Nanobody substitutions at the surface of a ribonuclease P protein

An arginine near the C terminus marks the site considered here on the ribonuclease P protein component from Cytophagales. It belongs to a helix rich in charged side chains, next to a strand and loop bearing aromatic and aliphatic ones. All structures and outcomes below are computed predictions, and none has been measured.

Target sequence: MKFGFPVTERLKSKKIIQSLFPKGKDAFVYPIKVKYILHPTPSNTPPQVLFTVPKRTFKRAVDRNAIKRLLKEAYRLNKHLLHDEAGSYKIAYIAFVYIAKEKLPFDTIERKTISVFERLKG

Starting nanobody (VHH) sequence: EVKLVESGGGLVQPGGSLRLSCAASGFTFSEYDIGWYRQTPGKQRDLVADILFNGKALYGDSVKGRFTISRDNTKNTVYLQMNSLKPEDTAVYYCAADNGKGELVIYWGQGTQVTVSS

Modelled complex:
């Protein structure tokens, strides 16, 4: 029941996605790059999230989908780190981009996801 | 020019200890996350330990409680103290530096061999 990843948290808006990559803020913690846009003021609305794995690095869809599942699971288990004590969120939209050229194990991906969140706090 | 130089690898018996060092230059050390990774032939590179810019340490599950990562910002050096070593810890250990900013660059050292064998 806890640690859900409902449809309302999945970033699907074409307009938002098109602005996110050129205009969003950056953070990079190998093997993960994030692009993100903040709420104008902290909000009780959770972030909308997308995950991408570049085709140029992983040509088979099965490999890209396996990596996406690991990214989603790492996010789902740790997304509580993105809100403050009052339950407010600074981040409105965030994209995770996998930039390693090899499939890394879940333990590594999860630890680096936590590292990304520590960068976003401070 | 960014440089990362690992040292301290070697041959050690099971249950022994080693201390790895990673000396860094060419960047503002205190702003970077520095990590230790390890790799065996034919396997992917695994995160062993990571020490973040803010001093927080993160460990892979297999080394928790046995390994300790630390950083000395005055000497631009990261240390990995490895205790209670097991044959499964045998690998090439790489130091890596990550600037946490929007650049798609991670810097790697050359690697140092750790062999745990009786």

Residues are numbered sequentially along each chain, not by an antibody scheme, and all substitutions are in the binder. In the starting model the arginine, target R119, meets binder E31, D33 and F53. Along the same helix, binder D50, K56 and D61 form salt bridges with target K112, E118 and R111, respectively, while CDR3 lies against target F28, V29 and Y30. Each design is made from and compared with the baseline, the best design up to that point.

1. D33Y: predicted binding deteriorates versus the baseline. The CDR1 aspartate forms a salt bridge with target R119, whereas the tyrosine variant cannot be placed reliably on the target. Loss of the charge pair is a plausible cause, although the added bulk may also matter.

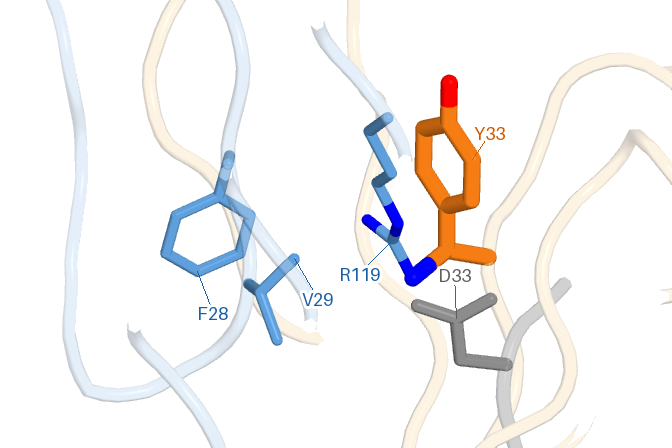
D33Y beside target F28, V29 and R119, with the old side chain in gray, the new one in orange and target residues in blue. Only one of the repeated predictions is pictured each time, with dashes for its possible hydrogen bonds; the description keeps to bonds found in a majority of the models.

2. Modelled engagement of the target by the G100Y variant wanes. The CDR3 glycine makes a main-chain hydrogen bond with target F28, which tyrosine gives up to rest against target R119. Elsewhere, binder D98 gains a salt bridge with target K112, and contacts around target R111 rearrange. The tyrosine's limited packing apparently does not repay what it disturbs.

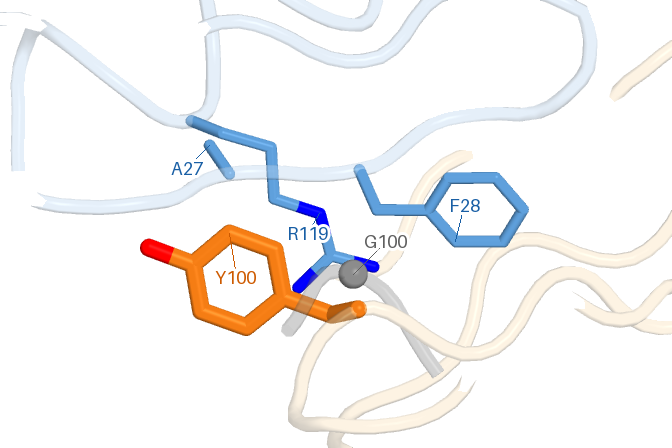
G100Y with target A27, F28 and R119.

3. As for N99S, the binder is predicted to bind about as well as before. The CDR3 asparagine only grazes target F28 and R119. With serine, the backbone at this position hydrogen-bonds to R119, and binder L58 also reaches target R111. These additions bring no evident advantage, and the starting design remains the baseline.

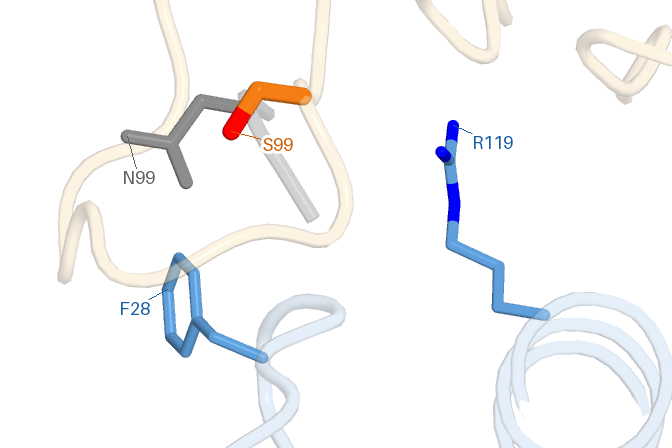
N99S with target F28 and R119.

4. After F53I+G100P, the predicted affinity is much lower. In the baseline, F53 of CDR2 lies against target R119, and G100 bonds to the backbone of target F28. The variant has no dependable bound arrangement. Removing an aromatic face from the arginine and stiffening CDR3 could each be costly, but this design does not separate them.

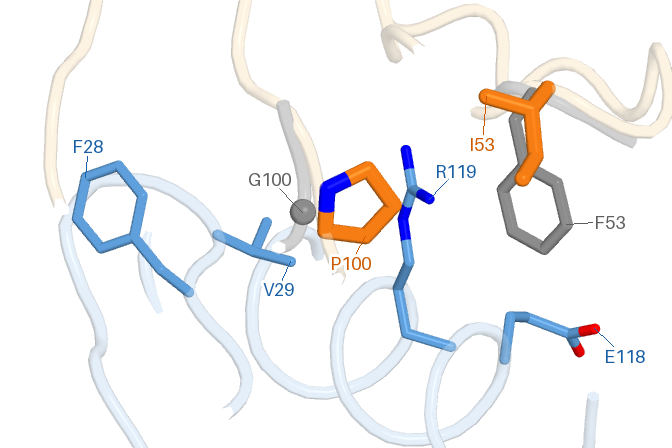
F53I+G100P laid onto the baseline pose, with target F28, V29, E118 and R119.

5. D33W: computed binding deteriorates sharply versus the baseline. The carboxylate that pairs with target R119 is again removed, and no trustworthy complex emerges. Both aromatic replacements therefore lose to aspartate, which suggests that a small acidic side chain suits this position. The heavier penalty for tryptophan may reflect its larger ring system.

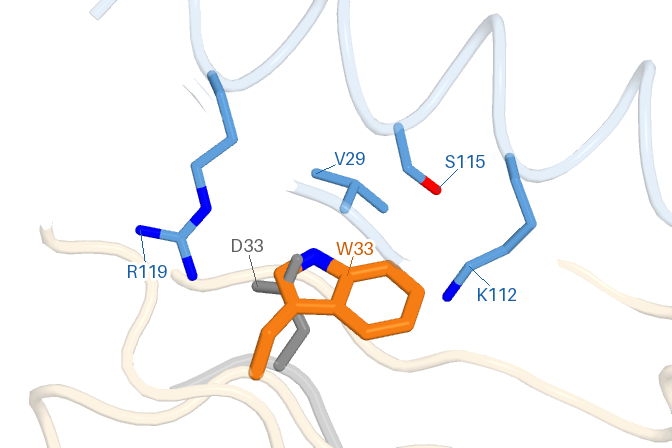
D33W laid onto the baseline pose, with target V29, K112, S115 and R119.

6. Predicted engagement by the E103F variant is essentially unchanged. Glutamate and phenylalanine alike make only glancing contact with target F28 from this CDR3 position, though binder L58 picks up packing against target R111. Tolerance of so large a chemical change suggests that the side chain lies at the margin of the interface. The substitution is not retained.

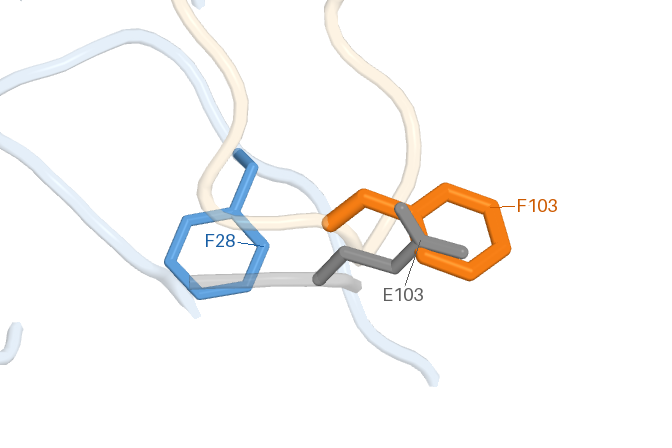
E103F with target F28.

7. With D98Q+K101S, the binder ends up binding better in the model. In CDR3, D98 lies against target V29 and Y30 and hydrogen-bonds to the Y30 backbone. Glutamine keeps these contacts and adds both packing on target F28 and a bond to its backbone. Binder K101 only brushes F28, and serine there has no persistent partner.

Elsewhere, binder D46 gains a hydrogen bond to target T108 but approaches the like charge of target D107. Binder E31 loses its bond to target R119, and binder L52 its packing on target S115 and E118. A longer, neutral amide that can donate hydrogen bonds plausibly suits the exposed target backbone, although neither substitution is tested alone. Both are carried forward.

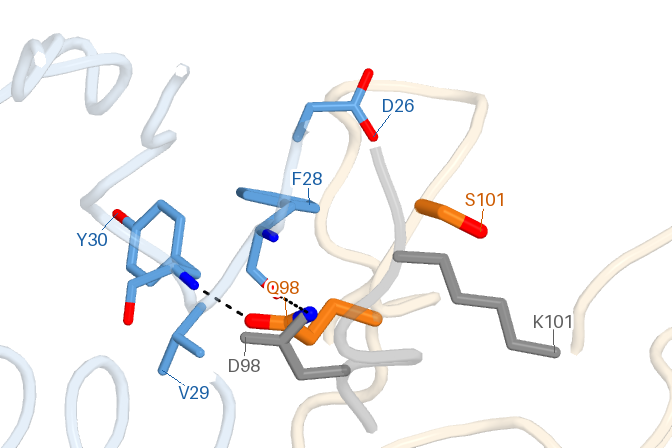
D98Q+K101S with target D26, F28, V29 and Y30.

8. After Y59L, the expected affinity is much higher. In this baseline the CDR2 tyrosine scarcely reaches target R111, and the same is true of leucine, so direct contacts do not explain the gain. The backbones of framework residues L47 and V48 now hydrogen-bond to target R111, and binder E31 regains its bond to target R119. Binder D46 is no longer close to target D107, while binder Q44 loses contact with target K103 and P105. The smaller side chain may let the framework settle more favorably against the helix. Y59L joins the baseline.

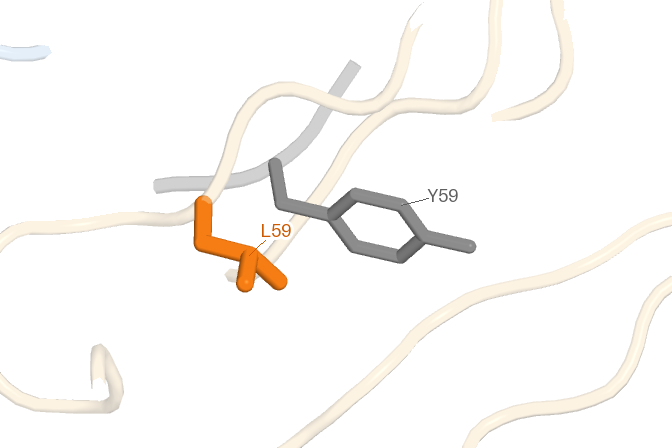
Y59L, with no target residue near enough to be drawn.

9. L59I: predicted binding holds steady versus the baseline. Like leucine, isoleucine makes only marginal contact with target R111. The branching of an aliphatic side chain seems to matter little at a position so weakly engaged with the target, and leucine stays.

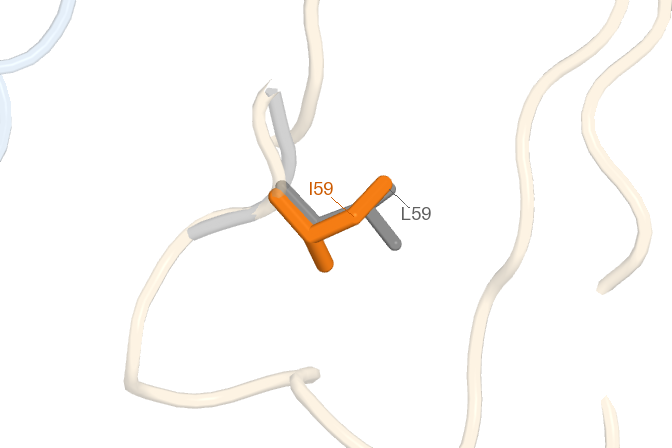
L59I, with no target residue within drawing range.

10. Modelled engagement by the K56R variant persists at about the same level. Both CDR2 side chains lie against target E118 and form a salt bridge with it. A long, positively charged residue of either kind appears adequate, and the baseline keeps lysine.

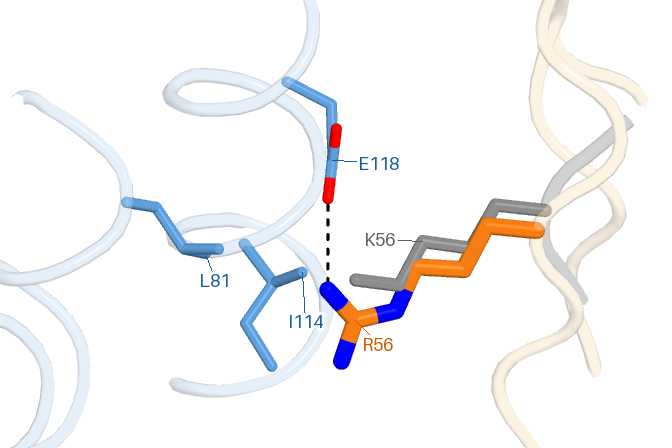
K56R with target L81, I114 and E118.

11. As for L58I+N99S, the binder is predicted to bind far worse. In CDR2, isoleucine contacts target R111 and I114 just as leucine does. Binder N99 has a backbone hydrogen bond to target R119 in this baseline, which serine loses, and binder D61 loses its backbone bond to target D107. Because N99S alone is neutral in design 3, the β-branched isoleucine may be fitting poorly against the helix. That comparison involves a different baseline, however, so the attribution is uncertain.

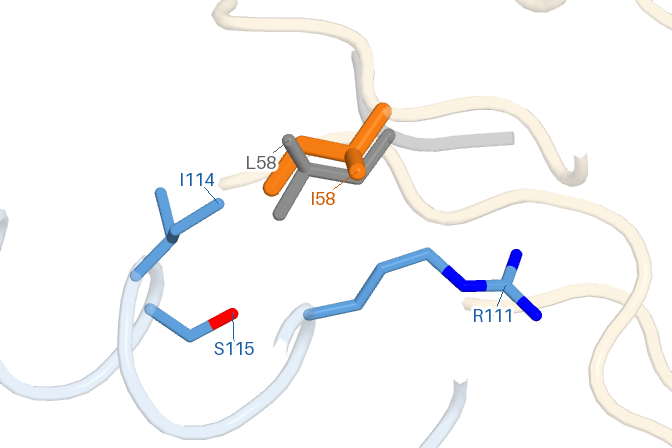
L58I with target R111, I114 and S115.

12. After L52S+E103N, the computed affinity is much lower. L52 of CDR2 covers target S115 and E118 in the current baseline, while binder E103 hardly meets target F28. The variant cannot be positioned with confidence. Since position 103 tolerates phenylalanine, lost nonpolar packing at position 52 is the likelier cause, though it is not isolated.

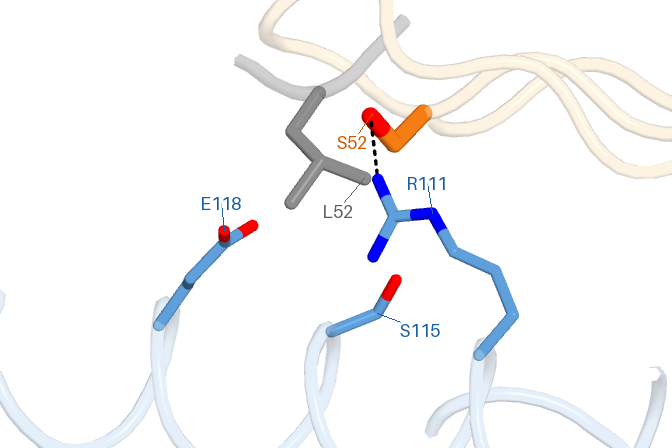
L52S with target R111, S115 and E118.

13. N99S+S101G: predicted binding stays level with the baseline. S99 preserves the backbone hydrogen bond to target R119, and G101 forms a main-chain bond with target F28, which S101 only skims. Binder L104 meanwhile loses contact with target Y30 and I99. The gain and losses within CDR3 may offset one another, and neither substitution is kept.

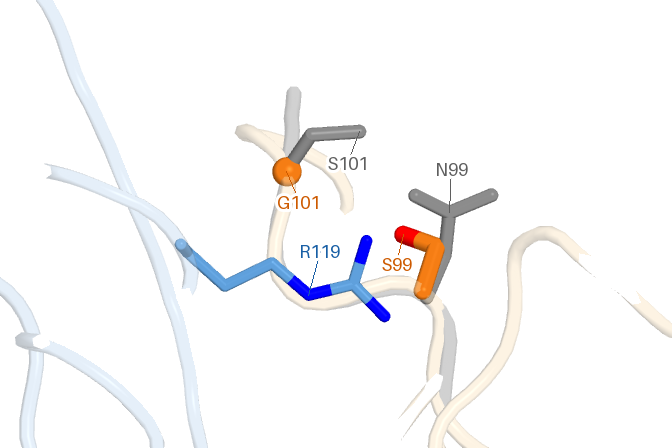
N99S+S101G with target R119.

14. Engagement by the S101L variant is predicted to remain about the same. Leucine exchanges the serine's faint contact with target F28 for packing against target R119, while binder L104 parts from target Y30. A new contact in one part of CDR3 again accompanies a loss in another, and serine stays in the baseline.

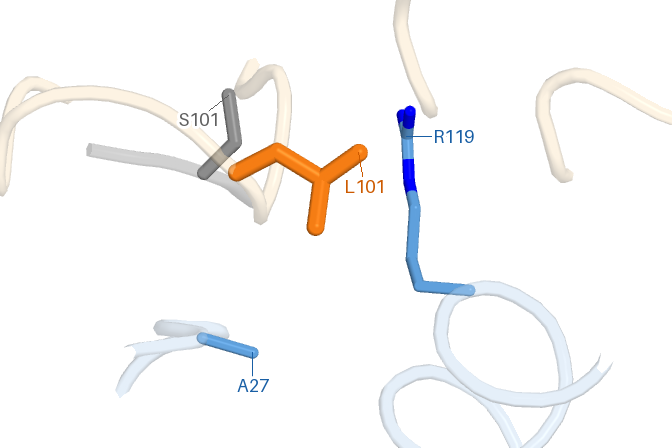
S101L with target A27 and R119.

15. With G100P alone, the binder ends up binding worse in the model. Proline retains a main-chain hydrogen bond with target F28 and adds packing on target V29 and R119. However, binder N99 loses its bond to R119, and binder L104 its contact with target Y30. The constrained proline backbone may hold neighboring residues away from their preferred positions.

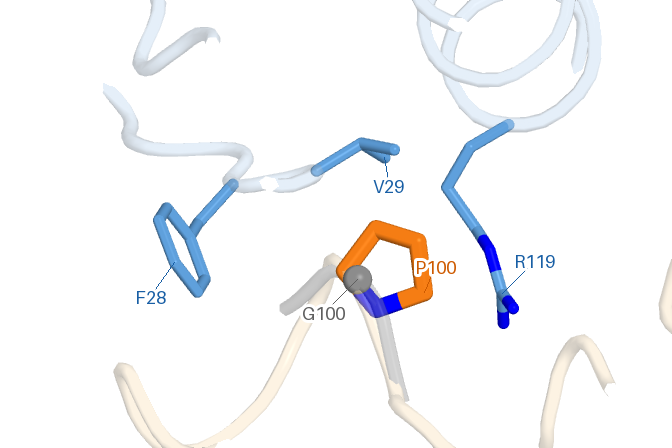
G100P with target F28, V29 and R119.

16. After D50T+F53H, the predicted affinity is far lower. In the baseline CDR2, D50 pairs with target K112, and F53 lies across target E118 and R119. No reliable bound structure is obtained for the variant. Threonine cannot supply the negative charge, and histidine offers a smaller, more polar ring, so either or both may be responsible.

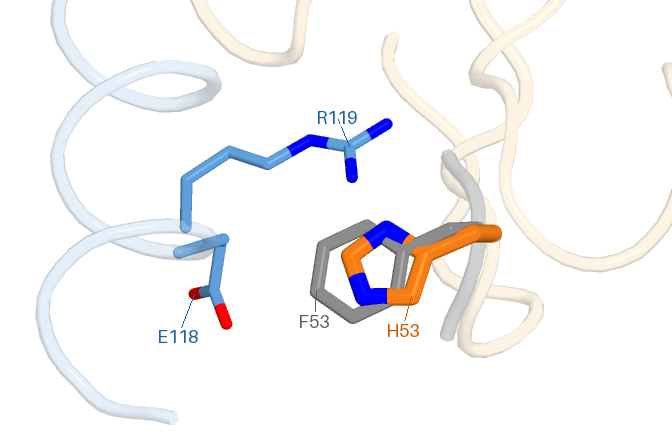
F53H laid onto the baseline pose, with target E118 and R119.

17. G100F: predicted binding improves over the baseline. The glycine's main-chain bond to target F28 gives way to packing against target A27, V29, V34, Y36, R119 and L120, while binder N99 loses its bond to R119. The ring appears to fill a largely hydrophobic pocket between the strands and the helix. Tyrosine in design 2 packs only against R119, perhaps because its hydroxyl is hard to bury there, although the baseline also differs. G100F is retained.

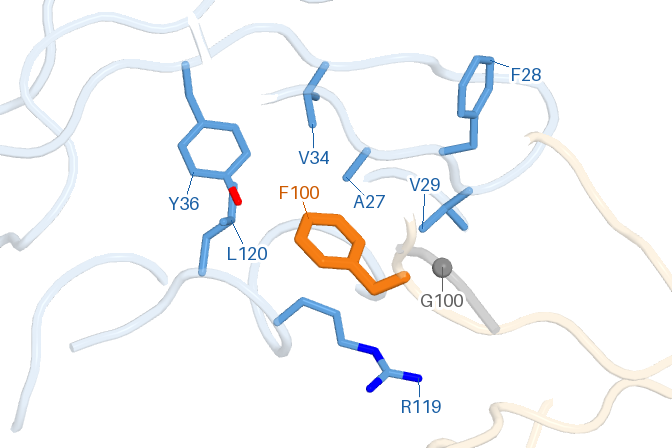
G100F with target A27, F28, V29, V34, Y36, R119 and L120.

The best design overall is design 17, which carries Y59L+D98Q+G100F+K101S. It is predicted to bind far better than the starting nanobody, and its interface is modelled with confidence.

Final sequence: EVKLVESGGGLVQPGGSLRLSCAASGFTFSEYDIGWYRQTPGKQRDLVADILFNGKALLGDSVKGRFTISRDNTKNTVYLQMNSLKPEDTAVYYCAAQNFSGELVIYWGQGTQVTVSS

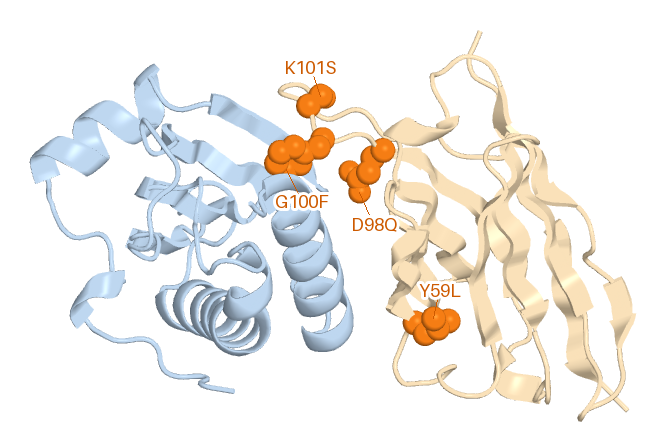
The final complex, with the target in pale blue, the binder in pale orange and the side chains that differ from the start as orange spheres.

Along the target helix, the predictions favor complementary charges interspersed with nonpolar packing. Binder D33 faces target R119, binder D50 faces target K112, and lysine or arginine at binder position 56 faces target E118. Binder L52, F53 and L58 cover the helix surface, while the backbones of binder L47 and V48 hold target R111. At binder position 59, leucine is preferred to tyrosine, apparently for indirect reasons, and isoleucine serves about equally well.

On the target strands and adjoining loop, the predictions favor phenylalanine at binder position 100, reaching toward target V29, V34 and Y36. They also favor binder Q98 together with S101, which in the final model bond to the backbones of target Y30 and F28, respectively, with binder L104 and I106 packing nearby. Binder positions 101 and 103 tolerate varied side chains.

The changes to avoid are aromatic residues at binder position 33, proline at 100 and, at least in the starting background, tyrosine at 100. Designs that alter binder D50, L52, F53 or L58 are all predicted to bind far worse, so these residues are best preserved, with the caution that each is changed only alongside a second substitution.